# Redesigning a nanobody against a J domain-containing protein

The target was a J domain-containing protein from Alteromonadaceae: MSRAPDITGPLHDILREYPQGLSEHQLITRLKQPQVGILSARLNLADPLCLFQTHFYVFHQLYQLRNQLREQQQGDMTISATSVCLLPFTPGEKALGESDSLAAYYLDWNNFDNTGKEDVNALLNDFWQRMAGQVPDDERRQALAALDLPEDASAQQIRRQYRVLIHRHHPDKGGDTDVTRKLNAAYRKLL

The starting nanobody, numbered sequentially along its chain, was: QVQLVESGGGLVQAGGSLRLSCAASGIILIIFTVAWYRQDPGKQRALVARITIDGDTNYDDSVKGRFTISRDNAKNTVHLQMNSLKPEDTAVYYCNADYKSYNLDYWGQGTQVTVSS

Backbone model:
């Protein structure tokens, strides 16, 4: 059952850039970078539930990627907290997989769904909405672009830029009402 | 709220066995390095056994071959099987869960193990 976006392609691309491998922390940091944009920079990884959910999603996808590489006889992977690394495909011994209790754990979404109960239900819903509905991130990007701001603009930068742009297009100087309407719409989405 | 709760301690005669359990709520232990520490009166806590997220184990030399740390991910617990107990094993035993990359470090309240001659 697919619960989340398929990111095996982007994961594969990242791992090819690092033939020596990446730690889990390095990989998560890469996935949060704006140019990758797969994980939200707003995820609070100091929160233990959020950390677990992020970890599980990434490892689920890593084991999916490993299965894909093995099935297509294109490669293999080391998957651990300290090293995630692409390996050459080895027919027979490595292709059979050793005891894979961790793979069984991470490939089973029940292990994600049963992590918390009452205290974390809102966080689970919010996490999956952010992961399934990346439209809000696209809307944020479009709103920032409408204000001529980069994707990592701070709230202070957003307010300052909005003031500059709305003053420049002030209605009492014959400003374009379509431009003002677009600026206001973009600003409201960001705050 | 994060809680680690140890159980399974008690009084046992030398040569006997105990099984300590550390149950967690508010965190999922599989992603943590989990360890058992012991504390003697007037001393700092000392590592007894550790299991990493990848399943690697470490033991203090004094317990190698006698103690075994293991995970039960389905129950979100970690166990310490303590065999061939000696009076020197008498201490308060604490469960610790650690994720250093995000400065997460949790401790239980401890369980007393007493080994009589």
């Amino acid at each position: 059952m697919s619960r989340a976006p398929d990111i095996t392609g982007p994961l594969h691309d990242i791992l090819r850039e690092y033939p020596q491998g990446l730690s889990e922390h390095q990989l998560i940091t890469r996935l949060k970078q704006p140019q990758v944009g797969i994980l939200s920079a707003r995820l609070n990884l100091a929160d233990p539930l959020c950390l677990f959910q992020t970890h599980f999603y990434v490892f689920h996808q890593l084991y999916q990627l490993r299965n894909q590489l093995r099935e297509q006889q294109q490669g293999d992977m080391t998957i651990s907290a300290t090293s995630v690394c692409l390996l050459p495909f080895t027919p027979g011994e490595k292709a059979l997989g050793e005891s894979d209790s961790l793979a069984a754990y991470y490939l089973d979404w029940n292990n994600f769904d049963n992590t918390g109960k009452e205290d974390v239900n809102a966080l689970l819903n919010d996490f999956w909405q952010r992961m399934a509905g990346q439209v809000p991130d696209d809307e944020r990007r479009q709103a920032l672009a409408a204000l001529d701001l980069p994707e990592d603009a701070s709230a202070q930068q957003i307010r300052r830029q909005y003031r500059v742009l709305i003053h420049r297009h002030h209605p009492d100087k014959g400003g374009d009402t379509d431009v003002t309407r677009k600026l206001n719409a973009a600003y409201r989405k960001l705050l | 709220q994060v809680q680690l709760v140890e159980s399974g301690g008690g009084l046992v005669q030398a040569g006997g066995s105990l099984r300590l359990s550390c149950a967690a709520s508010g965190i999922i232990l599989i992603i943590f390095t989990v360890a058992w520490y012991r504390q003697d009166p007037g001393k700092q806590r000392a590592l007894v056994a550790r299991i990493t997220i990848d399943g690697d184990t470490n033991y203090d030399d004094s317990v190698k071959g006698r103690f075994t740390i293991s995970r039960d991910n389905a129950k979100n617990t970690v166990h310490l099987q303590m065999n061939s107990l000696k009076p020197e094993d008498t201490a308060v035993y604490y469960c610790n869960a650690d994720y250093k990359s995000y400065n997460l470090d949790y401790w239980g309240q401890g369980t007393q193990v007493t080994v009589s001659s």

All structures and binding changes here were predicted by computation, and none was checked by measurement.

The short version for the first variant, I31->L, Y102->I and L104->Y: worse predicted binding. The binder's I31 had rested against target L51, F52 and H55, and its Y102 against target H25, L45 and L51, while its L104 grazed target A46, P48 and L51. The variant could not be placed reliably, and no single substitution could be blamed. The starting design remained the incumbent.

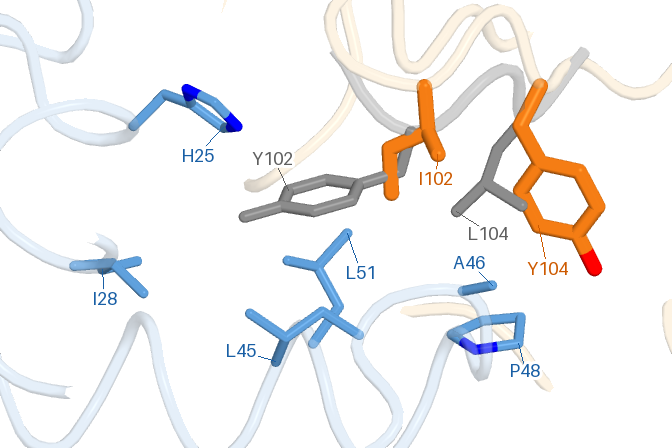
Y102->I and L104->Y are overlaid on the earlier pose near target H25, P48 and L51, with old side chains gray, new ones orange and target residues blue. The close-ups each come from a single predicted structure, whose polar contacts are dashed; some don't hold up in repeat predictions, and the text doesn't count them.

For this binder, Y102->V was predicted to hinder binding. No dependable pose emerged, but a short, branched valine probably could not span target H25, L45 and L51 as tyrosine had.

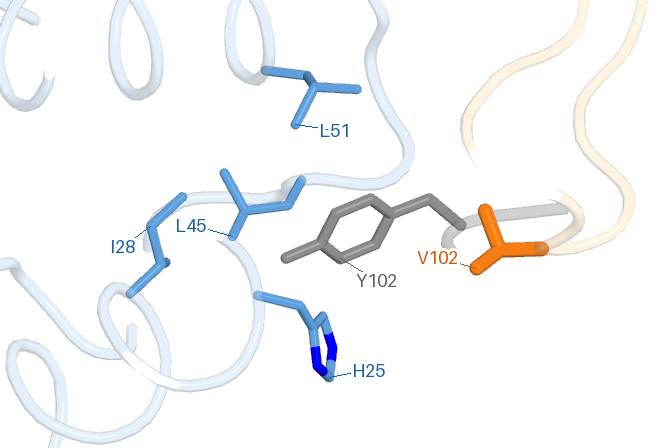
Y102->V is overlaid on the earlier pose beside target H25, L45 and L51.

The L104->I variant was expected to bind less avidly than the incumbent. Isoleucine moves leucine's branch closer to the backbone, which may have disturbed CDR3. The pose was uncertain, though, and leucine's faint contacts with target A46, P48 and L51 did not explain the loss.

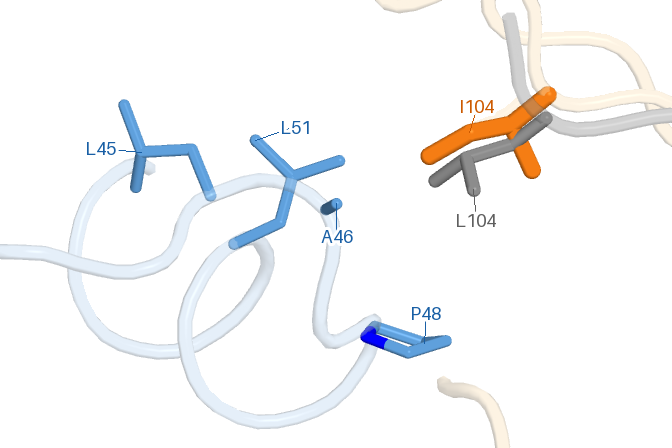
L104->I is shown with target A46, P48 and L51.

Together, I30->V, I53->L and Y99->N made the binder far more potent in the predictions, and this variant became the incumbent. In CDR1, V30 kept its predecessor's contact with target Y105 and added target F52. In CDR2, L53 leaned on target A81 instead of H55. In CDR3, N99 gave up tyrosine's hydrogen bond to target E24 and only brushed target L51. A better hydrophobic fit may have outweighed that lost bond, but none of the three was tested alone.

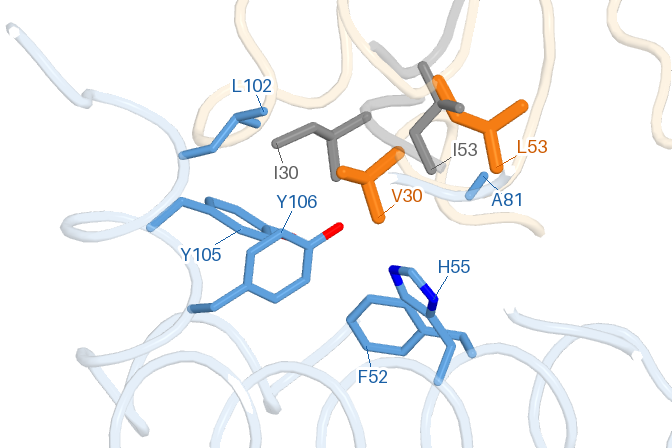
I30->V and I53->L are shown with target F52, H55, A81 and Y105.

For I31->T, D54->N and Y106->R, predicted binding was lower. The binder shifted: T31 met target P5 and Y57, N54 skimmed target A41 and R42, and R106 reached target M1 and hydrogen-bonded to the backbone of target S2. Gone were I31's contacts with target L51, F52 and H55, D54's bond to the target A81 backbone, and Y102's contact with target H25. A polar threonine may have been a poor match for that largely hydrophobic patch, though the other substitutions could also have contributed.

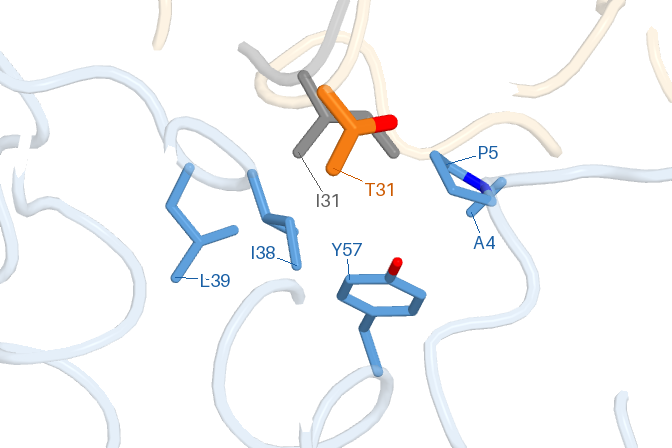
I31->T is shown near target P5 and Y57, with the old binder overlaid on the new pose.

The short version for Y102->D: much worse predicted binding, with no trustworthy pose. Aspartate is small and charged, so it was presumably ill suited to replacing a ring that lay against the target's nonpolar L45 and L51.

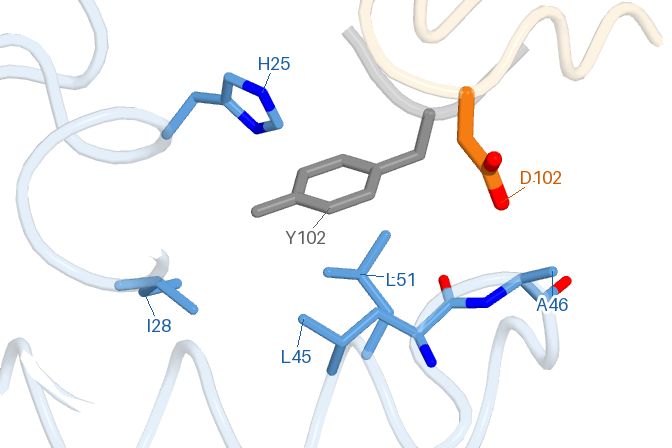
Y102->D is overlaid on the earlier pose beside target H25, L45 and L51.

For this binder, I28->Y helped modelled binding and was carried forward. Tyrosine retained isoleucine's contacts with target F52 and N114, and also reached target D113, forming a hydrogen bond. A flat ring with a polar tip plausibly suited this spot, where an aromatic residue bordered polar ones.

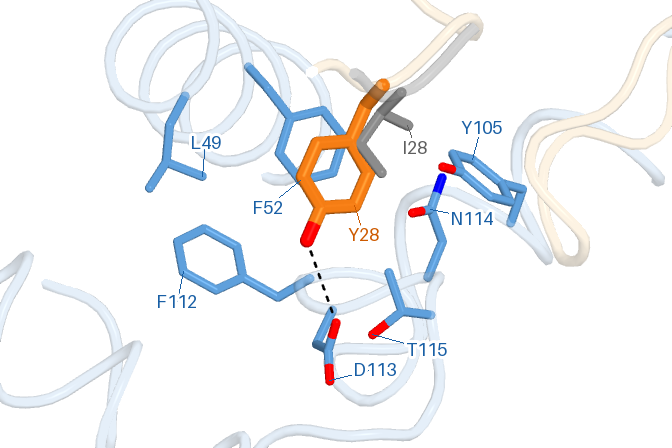
I28->Y is shown with target F52, D113 and N114.

The Y102->F variant was expected to bind far less avidly than the incumbent. Phenylalanine still lay against target H25, L45 and L51, so the contacts did not account for the drop. The only chemical difference was tyrosine's hydroxyl, which suggested that a ring alone was not enough here.

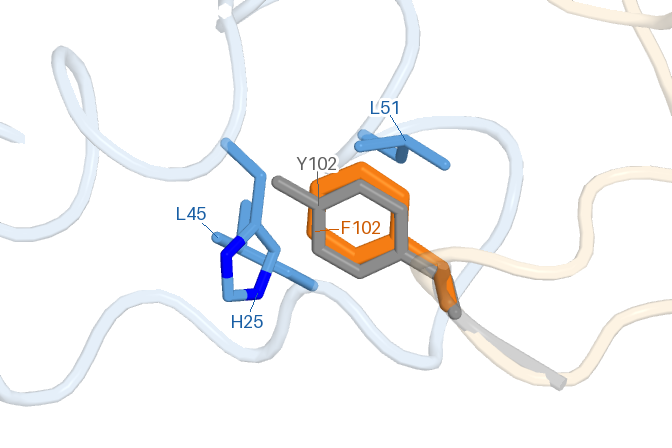
Y102->F is shown with target H25, L45 and L51, with the old binder overlaid on the new pose.

N99->R left the binder about as potent as the incumbent in the predictions, and was not kept. Where asparagine had only brushed target L51, arginine formed a salt bridge with target E24. Pairing charges means stripping some water from both, a cost that may have cancelled the attraction.

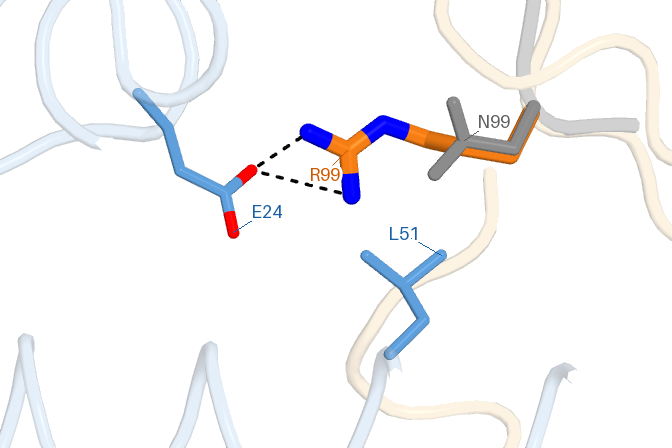
N99->R is shown with target E24 and L51.

For Y28->H, computed binding was steady, so tyrosine stayed. Histidine lost target D113 but held target F52 and N114, hydrogen-bonding to the latter's backbone. The binder's Y102 also gained a hydrogen bond to target H25. One polar ring could apparently stand in for another at position 28.

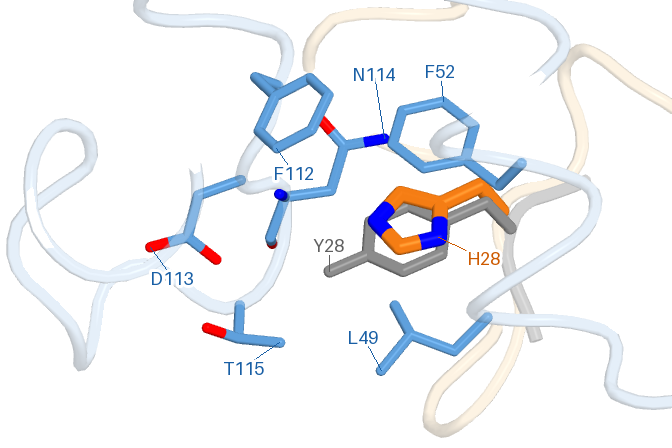
Y28->H is shown with target F52, D113 and N114.

The short version for Y28->H, D54->E and L104->M: little predicted change, and no new incumbent. H28 again touched target F52 and N114, this time without a hydrogen bond. E54 preserved aspartate's contact with target S80 and its bond to the target A81 backbone. M104 settled more closely than leucine against target A46, P48 and L51, yet the extra packing brought no net gain in this combination.

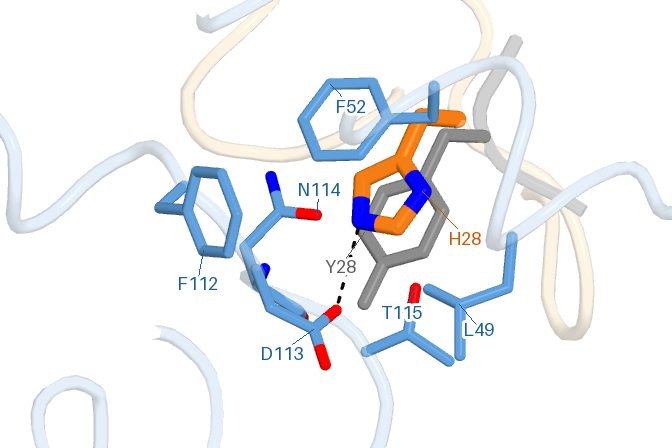
This variant's Y28->H is shown beside target F52, D113 and N114.

For this binder, G26->Y, Y28->L, I31->V and Y106->V were predicted to hinder binding severely. They removed the tyrosine bonded to target D113, shortened the side chain on target L51, F52 and H55, and altered two positions that had grazed target P48. Without a reliable pose, their effects could not be separated.

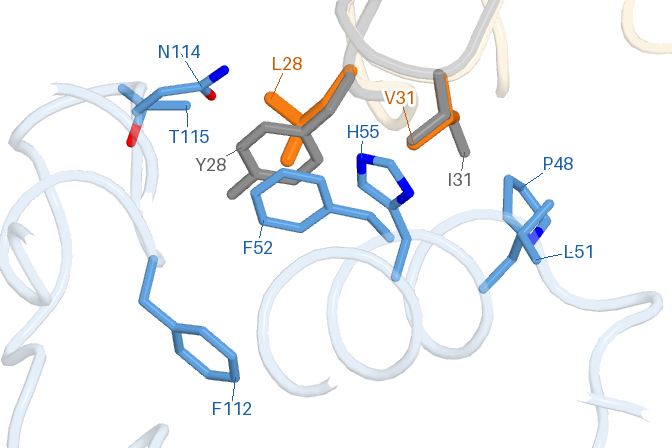
Y28->L and I31->V are overlaid on the earlier pose near target L51, F52, H55 and N114.

The variant with Y28->L alone was expected to bind far less avidly than the incumbent. Leucine kept target F52 and N114 but lost D113, while the binder's Y102 gained a hydrogen bond to target H25. Histidine had also lost D113 without penalty, so that could not be the whole explanation. Leucine's shape or lack of polarity may have mattered more.

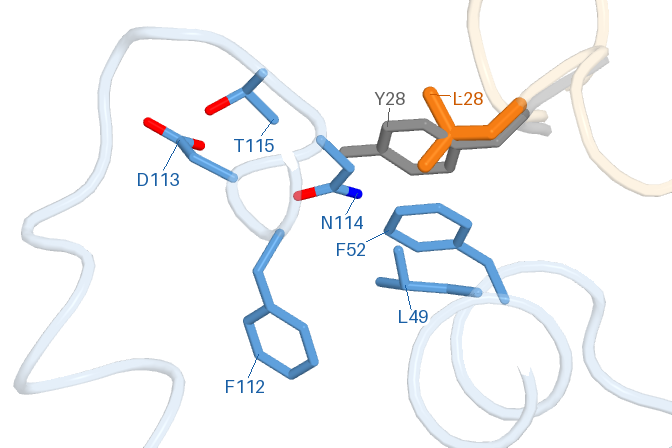
Y28->L is shown with target F52, D113 and N114.

Y28->I, V30->R, N99->R and K100->R rendered the binder more potent in the predictions, and all four were kept. I28 touched only target F52, R30 held target Y105 but lost F52, and the binder's N73 lost its contact with target Y105. R99 formed the salt bridge with target E24, while R100 had no lasting partner. Added positive charge may have suited the acidic residues around the site, but the contacts did not explain the gain: N99->R alone had been neutral, and isoleucine had earlier trailed tyrosine at position 28.

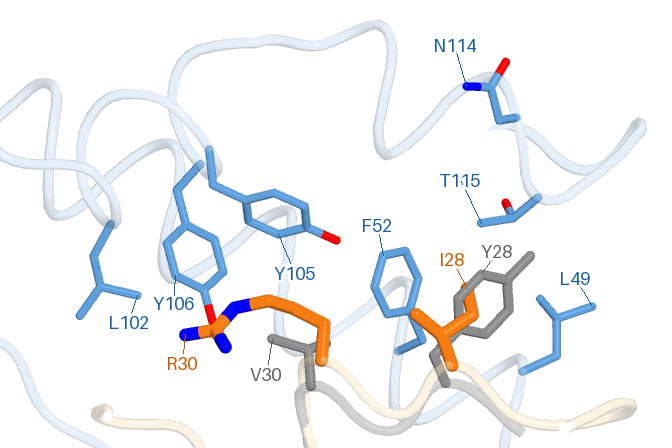
Y28->I and V30->R are shown with target F52, Y105 and N114.

For G26->Q, L53->M, R99->L and Y106->L, predicted binding was far lower, and the incumbent stood. Leucine at 99 could not form a salt bridge with target E24, methionine replaced the leucine on target A81, and the other two substitutions lay near target P48. No convincing pose was found, so the cause remained open.

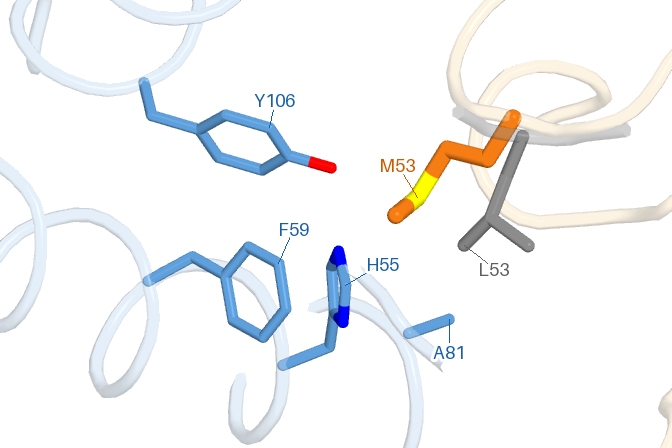
L53->M is overlaid on the earlier pose near target H55, F59 and A81.

The best design overall came from the variant with Y28->I, V30->R, N99->R and K100->R: QVQLVESGGGLVQAGGSLRLSCAASGIILRIFTVAWYRQDPGKQRALVARITLDGDTNYDDSVKGRFTISRDNAKNTVHLQMNSLKPEDTAVYYCNADRRSYNLDYWGQGTQVTVSS

It had a confidently modelled interface and was predicted to bind far better than the starting nanobody. Its net substitutions were I30->R, I53->L, Y99->R and K100->R.

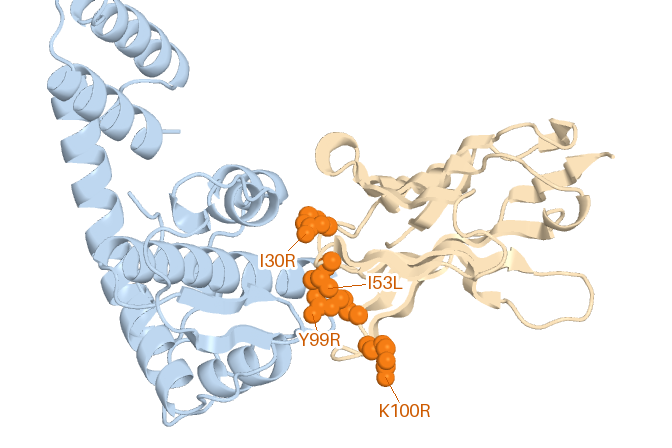
The final complex shows the target in pale blue and the binder in pale orange, with side chains that differ from the start as orange spheres.

The predictions favored a binder that covered the target's hydrophobic patch, with I27 on target P48, I31 on target L51, F52 and H55, and above all Y102 on target H25, L45 and L51. Position 28, on target F52, did best with tyrosine or histidine when changed alone, although isoleucine served in the best combination. Around this core, they favored L53 on target A81, an acidic side chain at 54 bonded to that residue's backbone, and, as a group, arginines at 30, 99 and 100, the first two meeting target Y105 and E24.

They argued against leucine at binder position 28, isoleucine at 104, and every replacement tried for Y102, even phenylalanine. Variants that altered the binder's G26, I31 or Y106 also fared worse, although those positions were only ever changed alongside others.